Mutating an antibody Fv against VacJ

The target is VacJ from a Phycisphaerae bacterium, possibly a single domain of it: MQSINRTGVIVRPKQLFVDWLNSLPDDDTNYTLERISTDNLTFLIPEYVSPDGAVDYIRKKHSLIFEWVLWGWITAEEYWPKKRNWKMFNDWFDLEVNSEVFDLVDGDIEKEDL

The starting heavy and light variable domains are: VH: EVQLQESGPSLVKPSQTLSLTCSVTGDSITSNSWSWIRKFPGNKLEYMGYIDIEGGADYHPSLKSRISITRDTSKNQYYLQLNSVTTEDTATYYCARFRLDYWGQGTSVTVSS VL: DIVLTQSPATLSVTPGDSVSLSCRASQSVGFRFHWYQQKSHESPRLLIKYVSILNSGIPSRFSGSGSGTDFTLSINSVETEDFGMYFCQQRGNGWWTFGGGTKLEIK

Structure prediction before any mutation:
Amino acid sequence: MQSINRTGVIVRPKQLFVDWLNSLPDDDTNYTLERISTDNLTFLIPEYVSPDGAVDYIRKKHSLIFEWVLWGWITAEEYWPKKRNWKMFNDWFDLEVNSEVFDLVDGDIEKEDL
Amino acid sequence: EVQLQESGPSLVKPSQTLSLTCSVTGDSITSNSWSWIRKFPGNKLEYMGYIDIEGGADYHPSLKSRISITRDTSKNQYYLQLNSVTTEDTATYYCARFRLDYWGQGTSVTVSS
Amino acid sequence: DIVLTQSPATLSVTPGDSVSLSCRASQSVGFRFHWYQQKSHESPRLLIKYVSILNSGIPSRFSGSGSGTDFTLSINSVETEDFGMYFCQQRGNGWWTFGGGTKLEIK
Repeated sequence: MQSINRTGVIVRPKQLFVDWLNSLPDDDTNYTLERISTDNLTFLIPEYVSPDGAVDYIRKKHSLIFEWVLWGWITAEEYWPKKRNWKMFNDWFDLEVNSEVFDLVDGDIEKEDL
Repeated sequence: EVQLQESGPSLVKPSQTLSLTCSVTGDSITSNSWSWIRKFPGNKLEYMGYIDIEGGADYHPSLKSRISITRDTSKNQYYLQLNSVTTEDTATYYCARFRLDYWGQGTSVTVSS
Repeated sequence: DIVLTQSPATLSVTPGDSVSLSCRASQSVGFRFHWYQQKSHESPRLLIKYVSILNSGIPSRFSGSGSGTDFTLSINSVETEDFGMYFCQQRGNGWWTFGGGTKLEIK
């Protein structure tokens, strides 16, 4: 088991995200916070002493993160909110910051371009 | 092998700015986060702050108003600036990799009129 | 801030003795707890990480134990090169802090 030099951040949906998801025209599913709060996206970011540093890093990257979450639900960008600013990010998502990340796999971590 | 070395003045007058350089070899400063620590007379250690791999910095709450940590990636160096020093800032200053697994040799700084 | 209290402040021993150094945290720090050694005129070096894991190159006579708020560094059969200062550190959910140190000296 090895430690890696990254902080883990889980992006969790909030009710406003659920409200947007339910507003989409081609899906009759009634999404609830409970139903969509499984298998949330996890991001690796630089290490930080305190959660405030990690949140500040996420703020600088929030547009990319926002787009990636939206793409996971609907790829047609015409349905996305236009102003994906930091205020909206915080209204739509909570961040869980985890300062220690351990890799249980002996092999090297591979990265794939997206 | 990662090596760090501090450089800067050994004597600074009160109210002036303390400026220190950490030169890093054996690792790129953009591949990790880097710390400043000081040890006061009497063996009290204080974690002062760090600069992250993207150049952002975070600082001890008691120092935020007068500390700055910056870097120059082309020189593979990072810097400490401590403004408005007093005799209470007299200490040995160390640079170190973020997880404190590699330390510089330390540089003794005296603040005296 | 989490306060780390090390005891004793000074420990006088003869080479070959086995010793234990104590560090107590003002609140639980879990496994985010580390030990450093600083010999005279040297910089600190990381001895033990995550309570009980020896850092690379550290002799097996060193060991760490503890949990929650109470932690111990043990040296089995102290060698002359072991004399110096020992500091504990926490890296919990606040700003990182160090203990006040224990001086291990020859009797």

The site is mostly loop. Target Pro46 ends a strand and leads into Glu47, Tyr48, Val49 and Ser50, with helical Pro51 and Tyr57 beyond. Target Ser3 to Arg6 and a stretch from Val97 to Phe102 complete the surface. Residues are numbered sequentially along each chain, not by an antibody scheme. All structures and binding effects here are computed, and none has been measured. Each round is compared with the parent sequence, the best design up to that point.

Round 1 makes light S52N/G92H/W95F, and predicted affinity is lower. Light Trp95 in CDR-L3 packs on target Val49 in the parent, while the other two positions have no steady contact. The smaller phenylalanine may cover the valine less well, but the mutant has no reliable pose to confirm it.

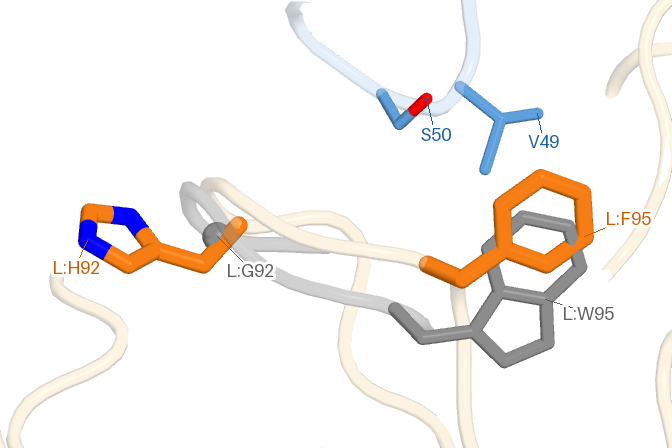
Light W95F and G92H near target Val49 and Ser50, with old side chains gray, new ones orange and target residues blue. These views use one predicted model apiece and draw its polar contacts as dashes; the text counts only contacts that most of the models share.

Round 2 pairs heavy R99P with light Y50K, and computed binding goes down. Heavy Arg99 in CDR-H3 hydrogen bonds to target Ser3 and the Ile4 backbone and forms a salt bridge with Glu47. Light Tyr50 bonds to target Glu100 and lies against Phe102. Proline cannot donate hydrogen bonds and lysine has no ring, so either could matter; the mutant's placement is uncertain.

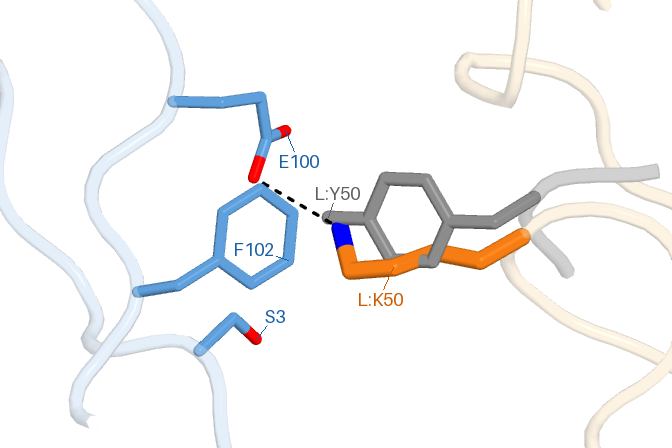
Light Y50K with target Ser3, Glu100 and Phe102.

In round 3, heavy E54D/R99K with light R32K is predicted to be tolerated. Heavy Asp54 keeps the contact with target Tyr57 but loses the salt bridge to Lys61. Heavy Lys99 gives up target Ser3 and Ile4 and pairs with both Glu47 and Glu100, while light Lys32 retains the bond to target Ser99. These charge-preserving swaps seem to trade contacts evenly, and the parent stays.

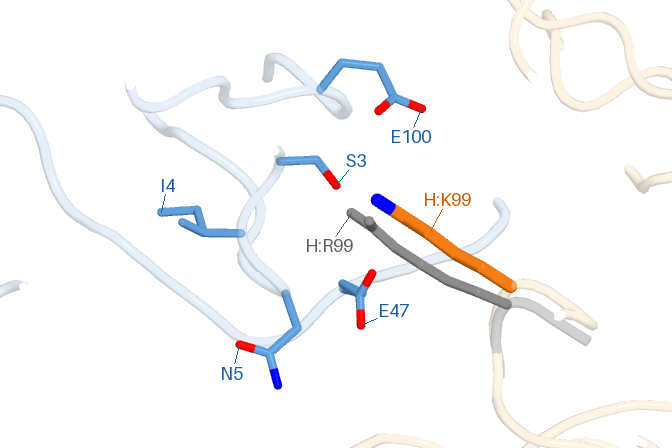
Heavy R99K among target Ser3, Ile4, Asn5, Glu47 and Glu100.

Round 4, light F31A/G92S, gives weaker predicted binding. Light Phe31 in CDR-L1 rests on target Glu100 and Phe102, and alanine is probably too small to replace it. Without a dependable pose, the serine's share is unknown.

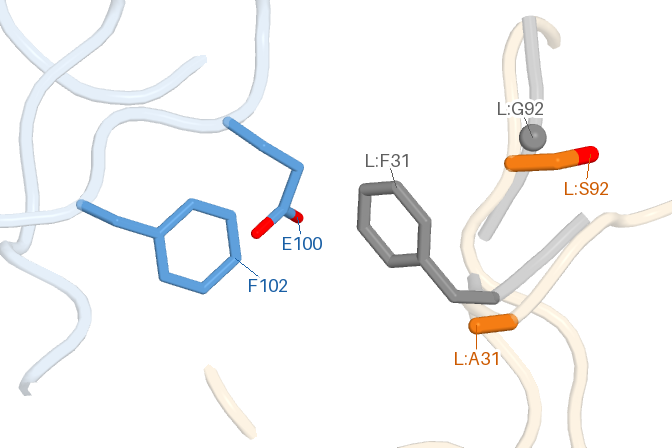
Light F31A and G92S with target Glu100 and Phe102.

Heavy F98I with light G94R, in round 5, is computed to be unfavorable. Heavy Phe98 spans target Glu47, Tyr48 and Val49, and light Gly94 just grazes Val49. Losing the flat ring or crowding the valine with arginine could explain it, though the model settles on no clear complex.

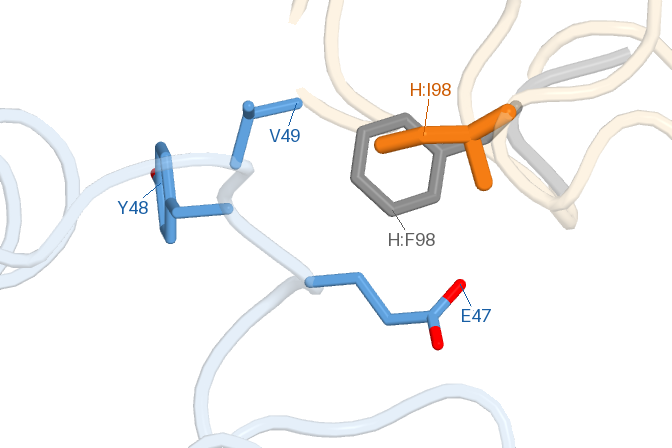
Heavy F98I beside target Glu47, Tyr48 and Val49.

Round 6 tests heavy Y50N alone, and predicted affinity is about unchanged. This CDR-H2 tyrosine packs on target Tyr48 and Val49 and bonds to the Val49 backbone, whereas asparagine hardly reaches Val49. Heavy Asp52 picks up target Pro46 and heavy Asp58 picks up Tyr48, apparently compensating for the ring. The mutation is not kept.

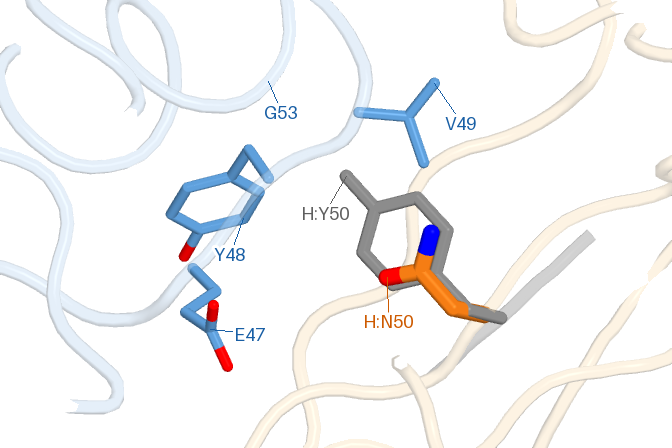
Heavy Y50N near target Glu47, Tyr48 and Val49.

Round 7 combines heavy Y50T/E54Y with light G92S, and computed binding goes down. Heavy Glu54 bonds to target Tyr57 and pairs with Lys61, and tyrosine replaces that acid with a bulky neutral ring. Since round 6 tolerates a small residue at heavy 50, suspicion leans toward the other mutations, but no trustworthy pose emerges.

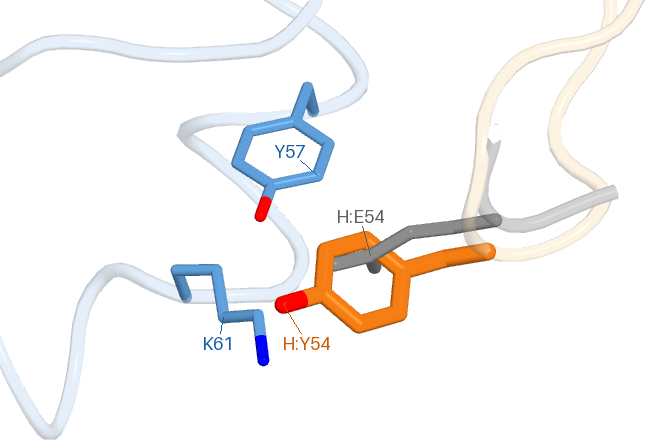
Heavy E54Y with target Tyr57 and Lys61.

In round 8, heavy G56R/R99F is predicted to be damaging. Phenylalanine cannot make the polar contacts of heavy Arg99, and arginine adds bulk and charge at a CDR-H2 glycine with no steady target contact. The pose is unresolved, so the two effects cannot be separated.

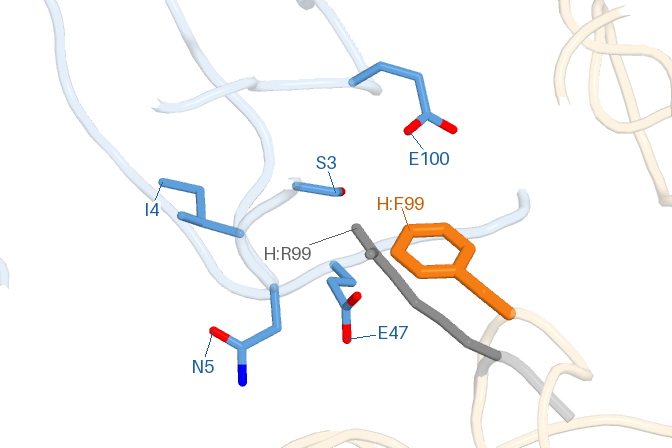
Heavy R99F among target Ser3, Ile4, Asn5, Glu47 and Glu100.

Round 9 makes heavy S33G/D52N, and predicted affinity is higher. Heavy Ser33 in CDR-H1 only brushes target Glu47, and glycine has no steady contact. Heavy Asp52 bonds to target Tyr48, while Asn52 instead packs on Pro46, joined by heavy Glu54. Removing a negative charge and a side chain near target Glu47 may ease the approach to this loop. Both mutations enter the parent sequence.

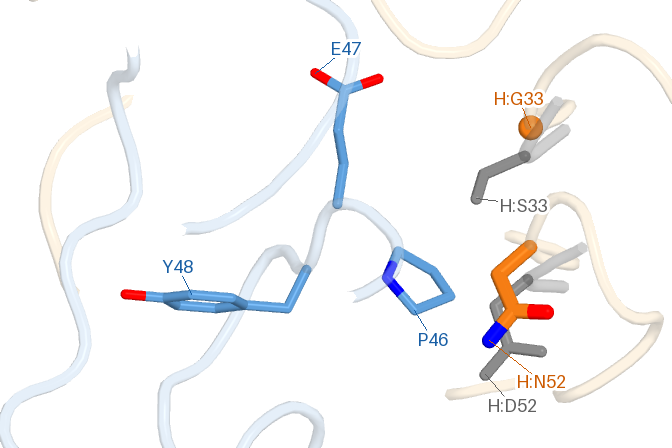
Heavy D52N and S33G beside target Pro46, Glu47 and Tyr48.

With heavy I53E/E54T and light G92S in round 10, predicted binding is weaker. Heavy Ile53 and Glu54 both pack on target Pro46, and Glu54 also bonds to Tyr57. An acid is likely a poor partner for proline, especially near target Glu47, and threonine may not reach Tyr57. The mutant has no reliable pose to check this against.

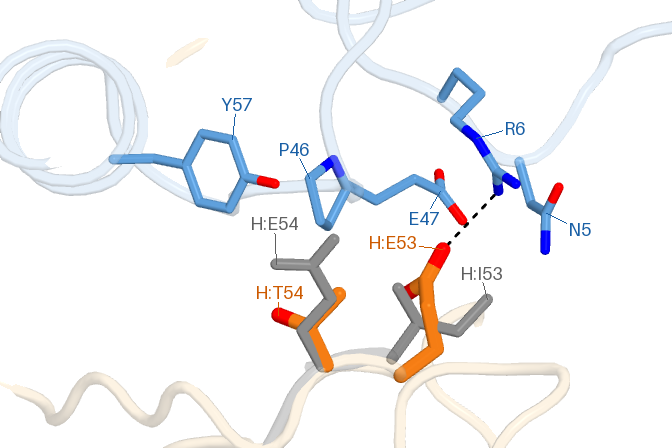
Heavy I53E and E54T with target Pro46, Glu47 and Tyr57.

Round 11 is heavy Y50L alone, and computed binding goes up. Leucine keeps the packing on target Val49 but drops the backbone bond and the contact with Tyr48. The surroundings shift: the heavy Gly33 backbone bonds to target Glu47, and heavy Asn52 packs on that residue and bonds to its backbone. Heavy Phe98 leaves target Tyr48 and Val49, and heavy Arg99 loses its bridge to Glu47. Leucine plausibly lets the loop reseat while retaining nonpolar contact, which asparagine barely offered in the earlier parent. It is carried forward.

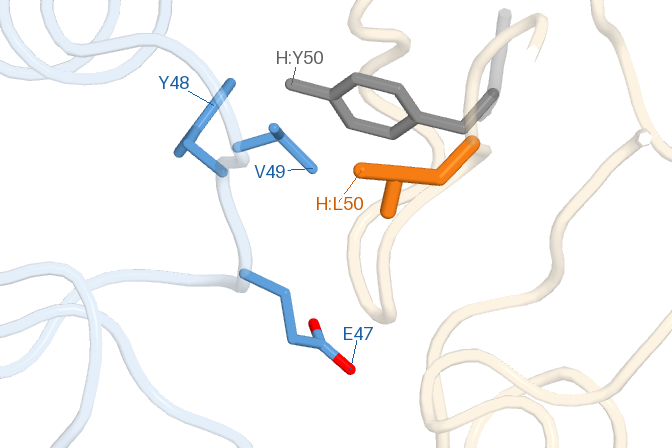
Heavy Y50L near target Glu47, Tyr48 and Val49.

Round 12 makes heavy G33Y/N52K with light Y50G, and predicted affinity is far lower. Heavy Gly33 and Asn52 both hold target Glu47, and Asn52 now also bonds to Tyr48. Larger side chains probably crowd this spot, while light Gly50 removes the ring on target Glu100 and Phe102. No convincing complex is modelled.

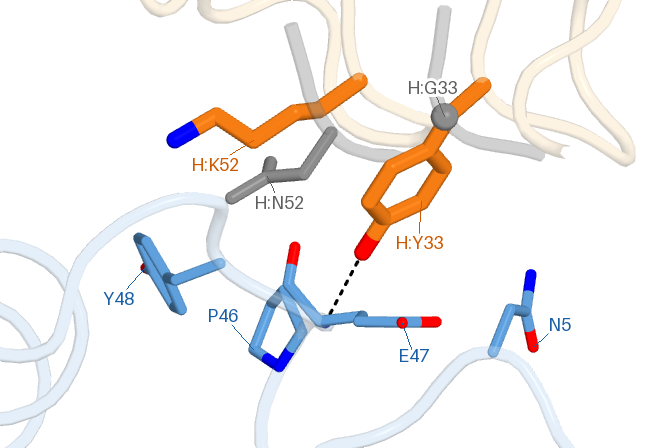
Heavy N52K and G33Y with target Asn5, Pro46, Glu47 and Tyr48.

In round 13, heavy N52L by itself is predicted to be severely damaging. Leucine is close to asparagine in size but cannot bond to the target Glu47 backbone or to Tyr48. Although the mutant's pose is uncertain, this isolated mutation suggests that the position needs a polar group.

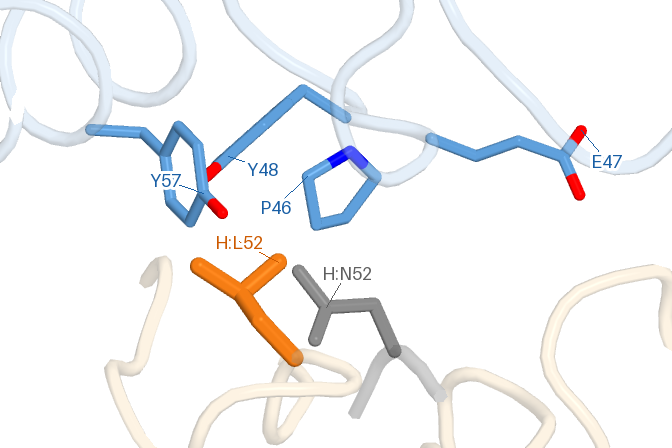
Heavy N52L beside target Pro46, Glu47 and Tyr48.

Round 14, heavy L50Y/N52E/R99K, is computed to be unfavorable. Heavy Tyr50 and Phe98 regain target Tyr48 and Val49, and heavy Glu52 bonds to Tyr48. However, heavy positions 33, 52 and 53 all lose their hydrogen bonds to target Glu47. Heavy Lys99 pairs with that acid, abandoning Arg99's hold on target Ser3, Ile4 and Glu100. The arrangement around Glu47 seems worth more than the restored aromatic packing.

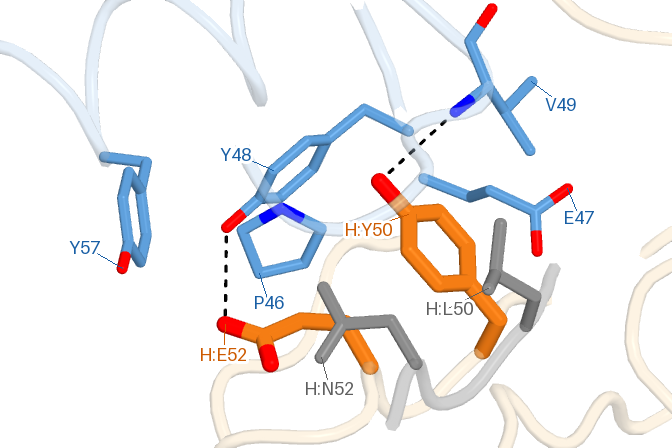
Heavy N52E and L50Y with target Pro46, Glu47, Tyr48 and Val49.

Light N93L in round 15 leaves computed binding about level. The CDR-L3 asparagine has no steady contact, and leucine reaches target Ser99. Packing on a small polar residue apparently adds little, and the parent stays.

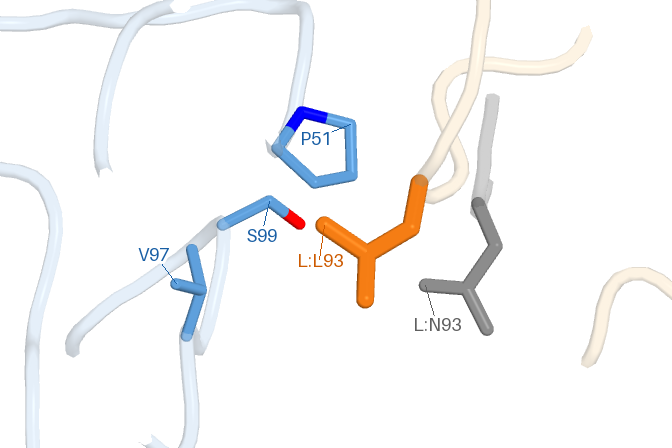
Light N93L near target Pro51, Val97 and Ser99.

Round 16 makes light G30D/F33L/N93L, and predicted binding is stronger. Light Leu93 now packs on target Val97 as well as Ser99, giving it a nonpolar partner, while light Arg32 loses its bond to Ser99. Neither CDR-L1 position touches the target steadily before or after. Since N93L alone is neutral, they may act indirectly by reshaping the loops, though the contacts do not show how. All three are kept.

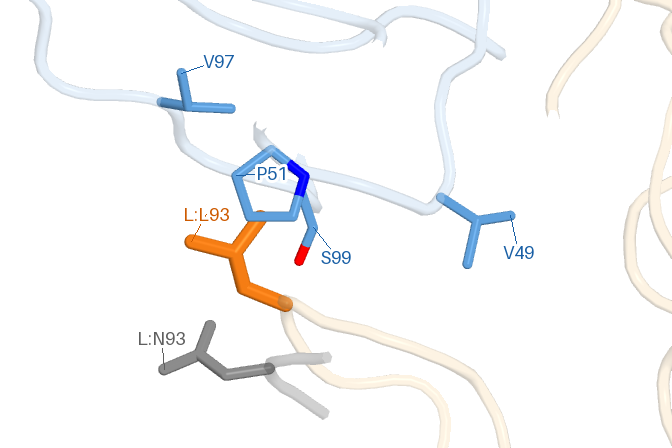
Light N93L with target Val49, Pro51, Val97 and Ser99.

For heavy I53F/R99S in round 17, predicted affinity is lower. Heavy Phe53 keeps the backbone bond to target Glu47 but packs on Arg6 and Pro46 instead of Glu47. Heavy Ser99 makes no steady contact, giving up target Ser3, Ile4 and Glu100. Light Arg32 recovers target Ser99, but light Leu93 loses its packing and heavy Glu54 stops packing on target Tyr57. The binder seems to shift and lose more than it gains.

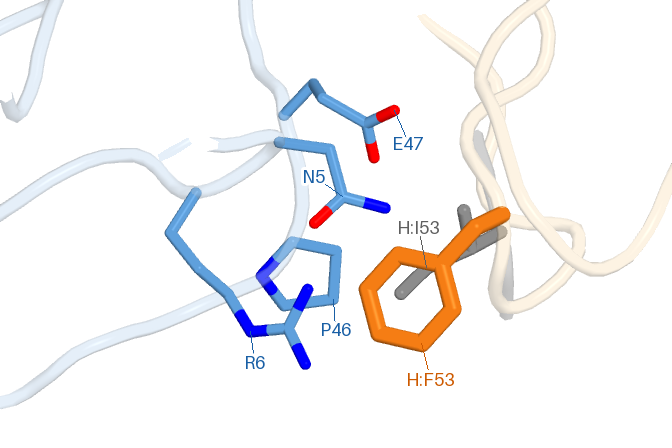
Heavy I53F among target Asn5, Arg6, Pro46 and Glu47.

In round 18, heavy R99F with light G92E is predicted to be advantageous. Heavy Phe99 trades arginine's hydrogen bonds and its bridge to target Glu100 for packing along Ser3, Ile4 and Asn5. Heavy Asn32 and Phe98 also engage target Asn5. Light Glu92, like the glycine, only skims target Ser99. The contacts point toward the ring, but neither mutation is tested alone. R99F also appears in round 8, so its partner mutation or the intervening changes presumably matter. Both mutations are kept.

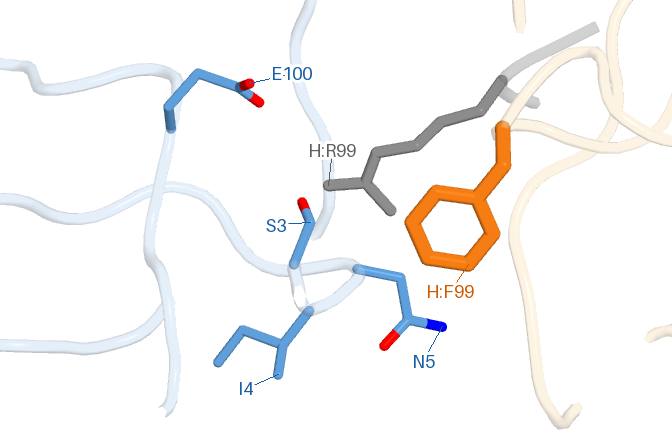
Heavy R99F with target Ser3, Ile4, Asn5 and Glu100.

This is the best design overall, with a confidently modelled interface and far stronger predicted binding than the start. It carries heavy S33G/Y50L/D52N/R99F and light G30D/F33L/G92E/N93L: VH: EVQLQESGPSLVKPSQTLSLTCSVTGDSITSNGWSWIRKFPGNKLEYMGLINIEGGADYHPSLKSRISITRDTSKNQYYLQLNSVTTEDTATYYCARFFLDYWGQGTSVTVSS VL: DIVLTQSPATLSVTPGDSVSLSCRASQSVDFRLHWYQQKSHESPRLLIKYVSILNSGIPSRFSGSGSGTDFTLSINSVETEDFGMYFCQQRELGWWTFGGGTKLEIK

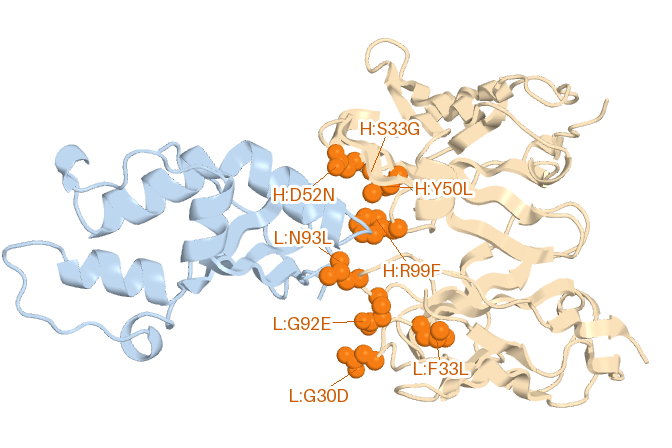
The final complex, with the target pale blue, the binder pale orange and side chains that differ from the start as orange spheres.

The predictions favor a close fit around target Pro46 to Ser50. Heavy Gly33, Asn52 and Ile53 hydrogen bond to target Glu47, with the neutral amide at heavy 52 the best-supported requirement. Leucine is preferred to tyrosine at heavy 50, where it ends up against target Glu47. Heavy Glu54 holds target Tyr57, and heavy Asp58 bonds along Val49 and Ser50. Heavy Tyr47 and light Trp95 and Trp96 give target Val49 aromatic cover, and light Gly94 pairs with its backbone.

On the flanks, the predictions favor heavy Phe98, Phe99 and the Asn32 amide against target Ser3 to Asn5, light Phe31 and Tyr50 against target Phe102, and light Leu93 on target Pro51 and Val97, given its accompanying CDR-L1 mutations. They argue most clearly against leucine at heavy 52. More tentatively, because the mutations come in groups, they disfavor bulk at heavy 33, charge at heavy 52 or 53, a very small residue at heavy 99, and loss of the rings at heavy 98 and light 31 and 50.